Reading a minibinder's interface with ribosomal RNA small subunit methyltransferase G

The starting design is a 65-residue minibinder whose third strand pairs with a target strand, through backbone hydrogen bonds from binder Lys26 and Thr28 to target Thr202 and Ala200. Its helix runs past target Tyr198 and Arg201 to the stretch from Lys65 to Glu70.

Target: MESAQNTLRELFIKYDIPCSAGQRGSLEKYMELVLKKNKHVNLTSIDEPYEFLVKHFLDSAVLLKTAEYENAGKILDLGTGGGFPGVPLAILSPEKNFTLIDSLSKRVRAVEEMTSQVRLSNVEVMHGRAEELAANADFRDRYDMCVSRAVSNFATLVEYCLPFVKKGGFFVAYKSGNFEEELSDAGSATDALKGEFYSARTFDIEGNSRTLIFIRKTEATPDRFPRKAGKALKNPIKDGKREVK

Starting design: MLRVRVEIRRSRNGYVFVTKSPDDFKDTFVIKEKDLDGDHDEEQILERVAERFDRFLEAYERFRR

Co-folded model of the target and the binder:
Amino acid sequence: MESAQNTLRELFIKYDIPCSAGQRGSLEKYMELVLKKNKHVNLTSIDEPYEFLVKHFLDSAVLLKTAEYENAGKILDLGTGGGFPGVPLAILSPEKNFTLIDSLSKRVRAVEEMTSQVRLSNVEVMHGRAEELAANADFRDRYDMCVSRAVSNFATLVEYCLPFVKKGGFFVAYKSGNFEEELSDAGSATDALKGEFYSARTFDIEGNSRTLIFIRKTEATPDRFPRKAGKALKNPIKDGKREVK
Amino acid sequence: MLRVRVEIRRSRNGYVFVTKSPDDFKDTFVIKEKDLDGDHDEEQILERVAERFDRFLEAYERFRR
């Protein structure tokens, strides 16, 4: 217990991520709740505490080191799963507001229960598919930033996420490993959804590589997007083969 | 003294620029050929890298803090 809080403090100091003692306590409580709930609901494959702190909490929190996130007030987490990156970000950013979305009702209920037990007042957890929620005016074009750590193809994520983002805002994808081929293949999707590639920033986090890919929203997304249920996943908008000099 | 490496690669529809610090921080950005003058040359491309360098510095300073 004290060892986990000391590890969190040392990690966050090492990476210059501000985190109060109260916020460390909330993060530790959330980890305990997730690991307990994970016995009955599949929220994460990570059950070792140190690995959890690094791969869920620190990994989520690197977004705090960006000016784009600093300037964002209203954030959507698409495909939040066990609440990542959304819940760590919400704990660390009490002045920002978060909507956490997942299509699996069991995950939504679990995350909603756990965020209530941590007493987060800046989080709303919602069940829904991206295609349906993005058609709703209460969500479409409303967010300064949409984040996702989902493992889907990048072009699929662009189609699901950009409709939620207001003009001048960002979609941010958390990627690991090689991202350049996926990014190259997503040019047509990005253009069609009225985004433009802004930046891809790669960090080393305790020997693990994390890339944040930023797509800036330049205009409102045409009403035909996202395409009807399943199309973005089954047949993503992709370019052809890429030539590299 | 800050030492960076800038790699510039030709892509299908433009150029990819990768700026890497010694601390394993990396920033990648793209310039589409349609956003360049039709008769662009290496000097014009390097000017675009220079215009974006302040953005790299801001991101890197936040990273290494």

All structures, and the effect of every swap, are computed rather than measured. Swaps are in the binder, and each variant is compared with the reference, the best design so far.

True or false: Arg9→Lys/Phe25→Trp/Arg55→Asn/Phe63→Lys would favor binding. Arg9 forms a salt bridge with target Glu180, Phe25 lies against target Arg201 and Phe203, and Arg55 meets target Tyr198. Phe63 touches target Phe203, and its backbone hydrogen-bonds to target Lys65.

Prediction: False; it would disfavor binding. The variant cannot be placed reliably, so its contacts are unknown. Burying a charged lysine beside target Phe203 may be one problem.

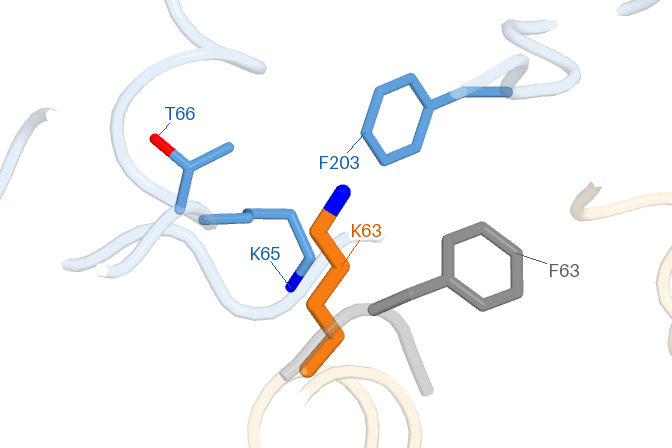
Phe63→Lys, overlaid on the earlier pose near target Lys65, Thr66 and Phe203, with the old side chain gray, the new one orange and target residues blue. Each close-up shows one of several predicted models, with close polar atoms joined by dashes; a bond that most other predictions lack is treated as absent in the text.

What binding outcome is expected from Phe29→Tyr/Val30→Leu? Both old residues rest on target Phe197.

Prediction: Likely improved, and this becomes the reference. Both keep that contact, Leu30 also reaches target Leu183 and Ser184, and binder Arg52 gains a hydrogen bond to target Ser199. The longer leucine may fill this largely nonpolar spot better.

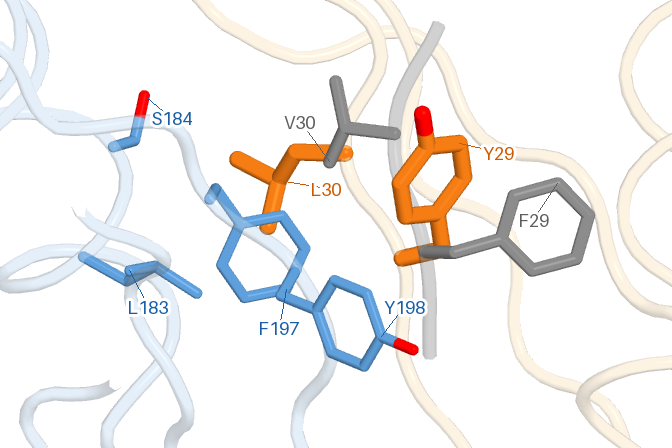
Phe29→Tyr/Val30→Leu beside target Leu183, Ser184 and Phe197.

Gain, loss or no change from Asn13→Lys/Arg62→Lys/Phe63→Met? Asn13 hydrogen-bonds to target Ser184, Arg62 touches target Thr66 and Ala67 and pairs with Glu70, and Phe63 meets target Lys65 and Phe203.

Prediction: Loss. Lys13 trades its hydrogen bond for salt bridges to target Asp185 and Asp239, and Lys62 still pairs with target Glu70. Met63 stays by target Lys65 but leaves Phe203, and that lost aromatic contact may outweigh the new charge pairs.

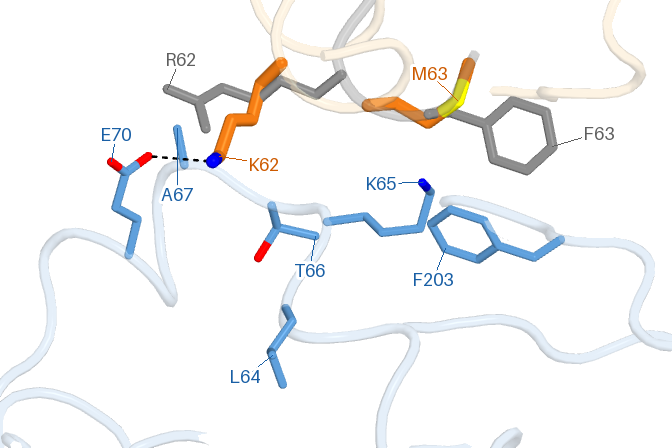
Arg62→Lys/Phe63→Met beside target Lys65, Glu70 and Phe203.

What does Arg5→Glu/Arg12→Lys/Leu30→Val/Arg62→Phe do to the strength of the complex? Arg5 has no lasting contact, while Arg12 pairs with target Glu181 and Asp185. Leu30 touches target Leu183, Ser184 and Phe197, and Arg62 pairs with target Glu70.

Prediction: Nothing notable, so the reference stays. Glu5 and Lys12 make no lasting contact, and Val30 loses target Ser184. Phe62 spreads across target Lys65, Thr66, Ala67 and Glu70, while binder Arg65 takes over the salt bridge. Gains and losses may cancel.

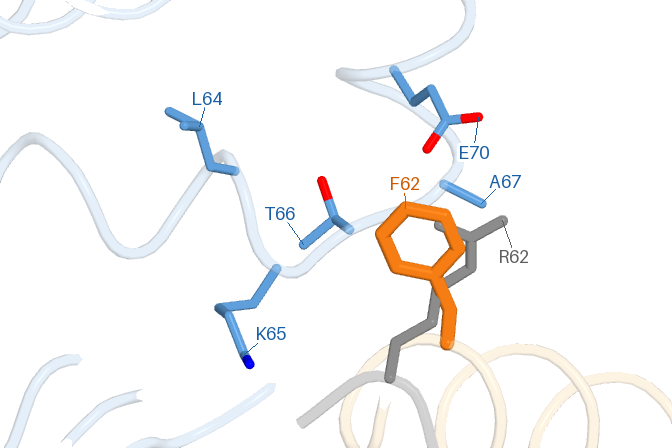
Arg62→Phe beside target Lys65, Thr66, Ala67 and Glu70.

Would Lys32→Arg/Glu42→Pro/Arg62→Phe be a step backward? Lys32 pairs with target Asp191, Glu42 has no regular partner, and Arg62 sits by target Thr66, Ala67 and Glu70.

Prediction: No, a step forward, and all three swaps carry on. Arg32 keeps its salt bridge and adds a hydrogen bond to the backbone of target Gly187. Pro42 stays clear of the target. Phe62 again covers its patch, with binder Arg65 pairing with target Glu70. The broad ring and arginine's extra hydrogen-bond donors could both contribute.

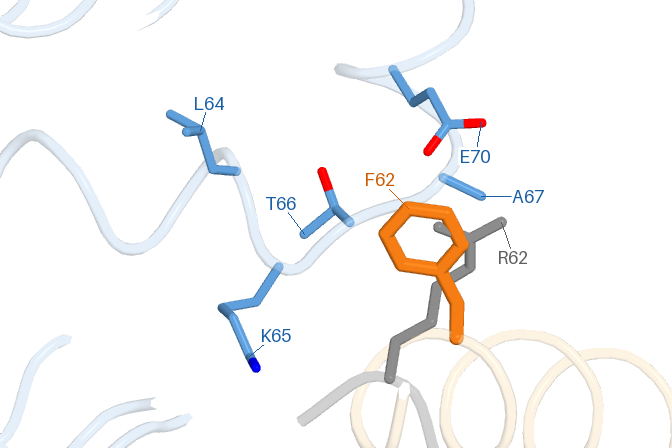
Arg62→Phe near target Lys65, Thr66, Ala67 and Glu70.

Hypothetically, would Lys34→His/Arg55→Gln/Phe62→Ala make binding worse or better? Lys34 pairs with target Asp191, Arg55 lies along target Tyr198 and hydrogen-bonds to its backbone, and Phe62 covers target Lys65, Thr66, Ala67 and Glu70.

Prediction: Much worse. His34 and Gln55 only graze their partners, and Ala62 retains just target Thr66. Binder Arg12 gains a salt bridge to target Glu181, apparently too little to offset losses across the interface.

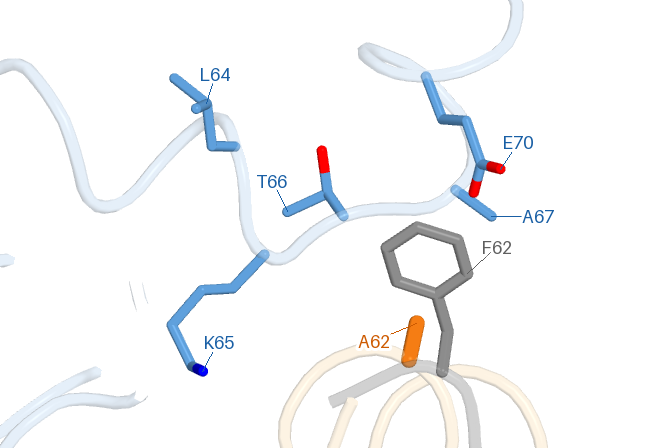
Phe62→Ala beside target Lys65, Thr66, Ala67 and Glu70.

True or false: Asp27→Asn/Arg32→Ala/Phe62→Ile would favor binding. Asp27 hydrogen-bonds to target Ser199, Arg32 holds target Gly187 and Asp191, and Phe62 spans the patch around target Thr66.

Prediction: False; it would strongly disfavor binding. No dependable pose emerges. Losing both the charge at 32 and the ring at 62 is a plausible cause.

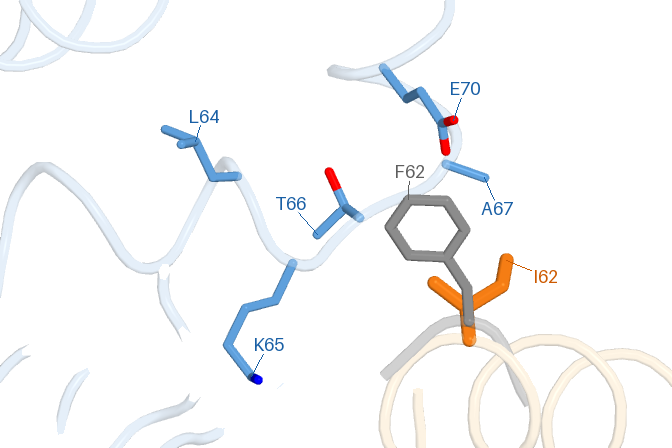
Phe62→Ile near target Lys65, Thr66, Ala67 and Glu70.

What binding outcome is expected from Phe25→Tyr/Lys26→Val/Gly38→Pro? Phe25 meets target Arg201 and Phe203, Lys26 touches target Thr202 and pairs with its backbone, and Gly38 lies in a loop without steady target contact.

Prediction: Likely improved, giving a new reference. Tyr25 keeps the same partners, Val26 keeps only the backbone bond, and Pro38 remains unengaged. The contacts do not explain the gain, though valine suits strands and proline can stiffen loops.

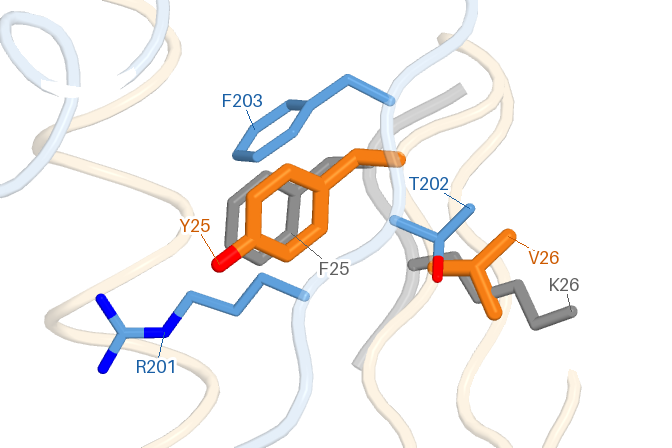
Phe25→Tyr/Lys26→Val beside target Arg201, Thr202 and Phe203.

Gain, loss or no change from Val16→Ile/Tyr29→Asn/Arg65→Ala? Val16 brushes target Glu180, Tyr29 rests on target Phe197, and Arg65 here only skims target Asp16, Lys65 and Glu70.

Prediction: Loss. Ile16 meets target Glu180 more fully, Asn29 still touches target Phe197, and Ala65 just brushes target Asp16. However, binder Tyr25 loses target Phe203, and binder Asp27 loses its bond to target Ser199. Removing the ring at 29 may unsettle the strand.

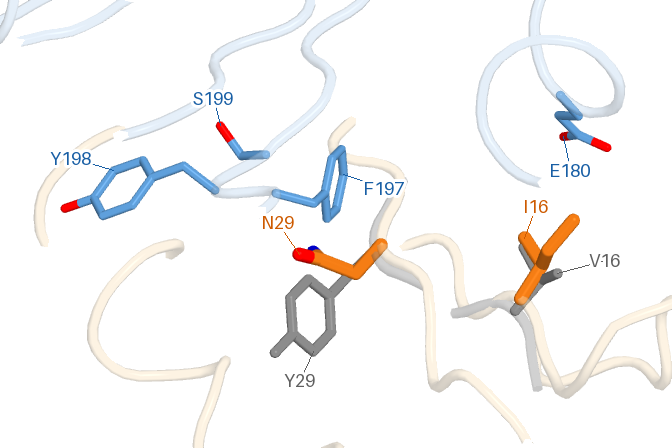
Val16→Ile/Tyr29→Asn beside target Glu180, Phe197 and Ser199.

What does Val26→His/Leu30→Val/Lys34→Asn do to the strength of the complex? Val26 pairs with the backbone of target Thr202, Leu30 touches target Leu183 and Phe197, and Lys34 forms a salt bridge with target Asp191.

Prediction: Weakens it. His26 adds contact with target Thr202, but Val30 loses target Phe197, Asn34 disengages, and binder Asn13 loses its bond to target Ser184. The shorter side chains at 30 and 34 may both cost something.

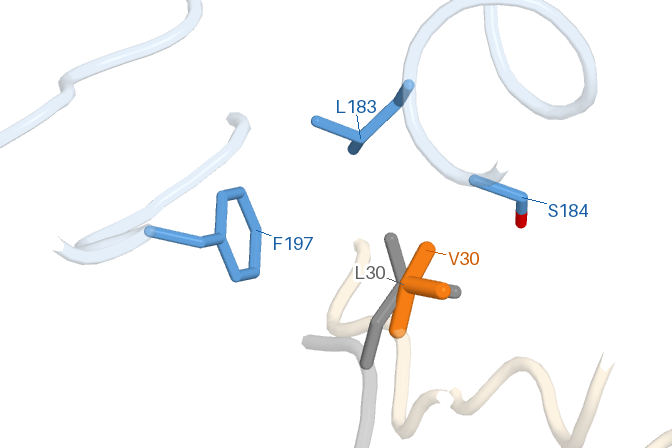
Leu30→Val beside target Leu183, Ser184 and Phe197.

Would Asp24→Gly/Asp27→Met/Tyr29→Phe/Phe63→Tyr be a step backward? Asp24 skims target residues 202 to 204, Asp27 hydrogen-bonds to target Ser199, Tyr29 rests on target Phe197, and Phe63 meets target Lys65 and Phe203.

Prediction: No, a step forward, and this becomes the reference. Gly24 makes no contact, Met27 lies against target Arg201 as binder Tyr25 leaves it, Phe29 shifts to target Ser199, and Tyr63 preserves the old contacts. Binder Arg52 loses a bond to the backbone of target Tyr198. A less charged, more nonpolar strand may fit better, but no swap is isolated.

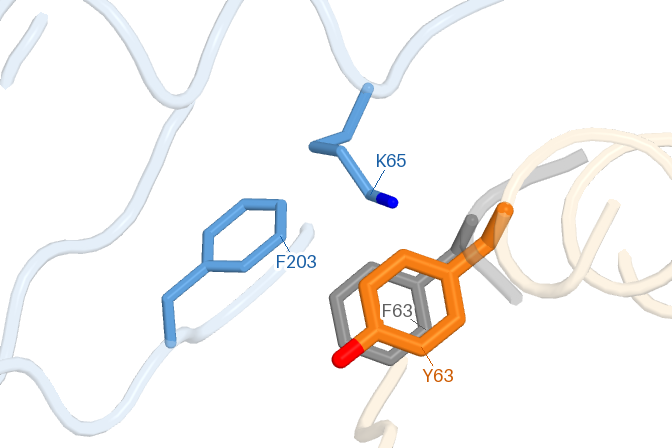
Phe63→Tyr beside target Lys65 and Phe203.

Hypothetically, would Arg12→Asn/Phe62→Glu/Arg65→Val make binding worse or better? Arg12 pairs with target Asp185, Phe62 covers the patch from target Lys65 to Glu70, and Arg65 pairs with that glutamate.

Prediction: Much worse. Asn12 and Val65 lose their partners. Glu62 touches only target Ala67 and brings negative charge close to target Glu70, so repulsion probably compounds the lost packing and salt bridges.

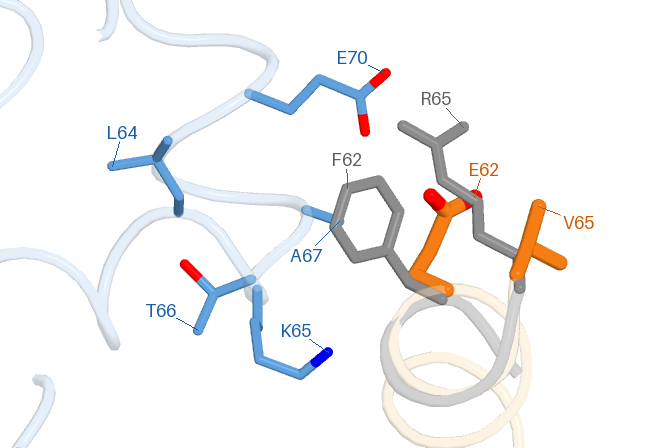
Phe62→Glu/Arg65→Val beside target Lys65, Ala67 and Glu70.

True or false: Met27→Tyr/Arg32→Asn/Lys34→Ala/Tyr63→Asn would favor binding. Met27 lies against target Arg201, Arg32 and Lys34 both pair with target Asp191, and Tyr63 meets target Lys65 and Phe203.

Prediction: False; it would strongly disfavor binding. Tyr27 still reaches target Arg201, but Asn32 and Ala34 abandon target Asp191, and Asn63 only grazes target Lys65. The binder probably loses anchors at both ends of the interface.

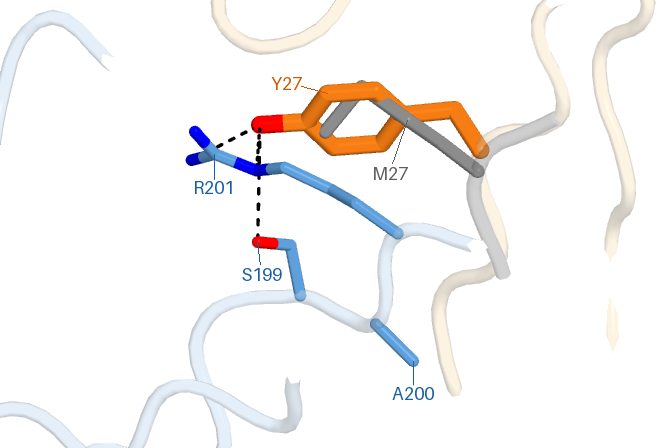
Met27→Tyr beside target Ser199, Ala200 and Arg201.

What binding outcome is expected from Arg9→Phe/Phe29→Ile/Phe62→Val? Arg9 pairs with target Glu180, Phe29 touches target Ser199, and Phe62 covers target Lys65, Thr66, Ala67 and Glu70.

Prediction: Likely greatly impaired. Ile29 keeps its partner, but Phe9 finds none and Val62 reaches only target Thr66 and Ala67. The missing salt bridge and the smaller footprint at 62 are plausible causes.

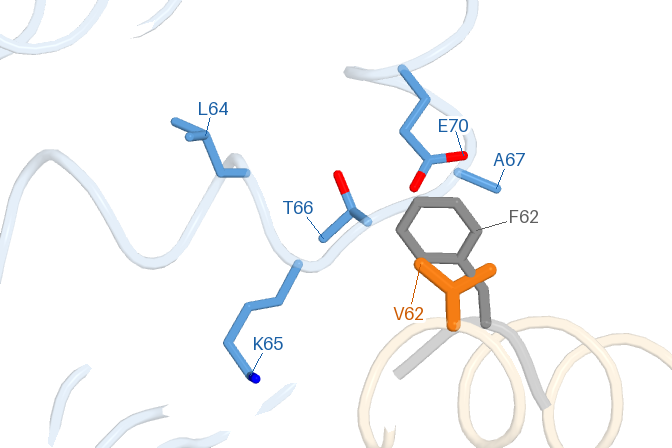
Phe62→Val beside target Lys65, Thr66, Ala67 and Glu70.

Gain, loss or no change from Arg55→Ile/Ala59→Ile/Tyr63→Leu? Arg55 lies along target Tyr198 and bonds to its backbone, Ala59 brushes target Arg201, and Tyr63 meets target Lys65 and Phe203.

Prediction: Loss. Ile55 keeps the packing without the hydrogen bond. Ile59 meets target Arg201 while binder Met27 loses it, and Leu63 gives up target Phe203 and the backbone bond to Lys65. Nonpolar bulk seems a poor substitute for these specific contacts.

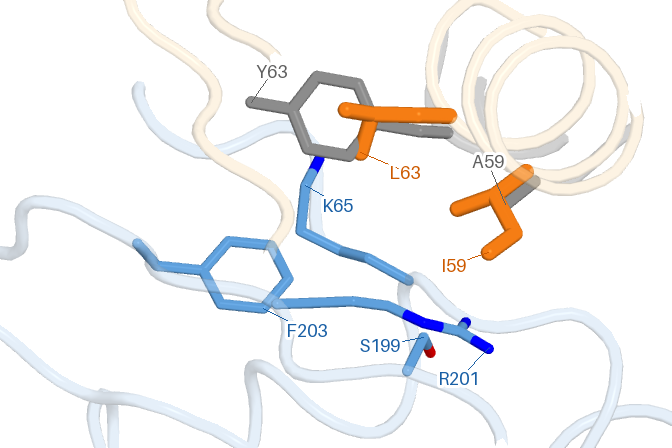
Ala59→Ile/Tyr63→Leu beside target Lys65, Arg201 and Phe203.

The best design overall is the Asp24→Gly/Asp27→Met/Tyr29→Phe/Phe63→Tyr variant, which inherits Phe25→Tyr, Lys26→Val, Val30→Leu, Lys32→Arg, Gly38→Pro, Glu42→Pro and Arg62→Phe. It is predicted to bind far better than the start, with a confidently modelled interface.

Final design: MLRVRVEIRRSRNGYVFVTKSPDGYVMTFLIREKDLDPDHDPEQILERVAERFDRFLEAYEFYRR

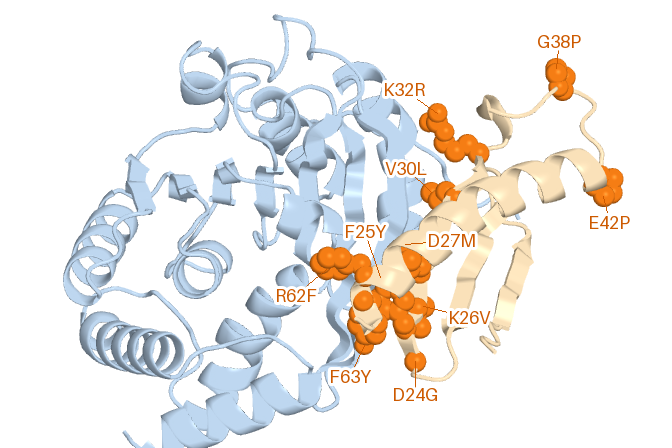
The final complex, with the target pale blue, the binder pale orange and side chains that differ from the start as orange spheres.

Because every variant combines swaps, lessons about single positions remain inferences. The predictions favor a binder strand whose residues 26 and 28 pair with the backbone of target Thr202 and Ala200. Along it, they favor rings at 25 and 29, methionine at 27 against target Arg201, and leucine at 30 against target Phe197. On the binder helix, they favor phenylalanine at 62 over the patch from target Lys65 to Glu70, phenylalanine or tyrosine at 63 against target Phe203, and arginine at 55 by target Tyr198.

Around this core, the predictions favor positive binder side chains facing the target's acids: Arg9 at Glu180, Arg32 and Lys34 at Asp191, Arg65 at Glu70 and, less clearly, Arg12 at Asp185. They argue against small or branched residues at 62, nonaromatic residues at 63, negative charge near target Glu70, and stripping away the charges that hold target Asp191.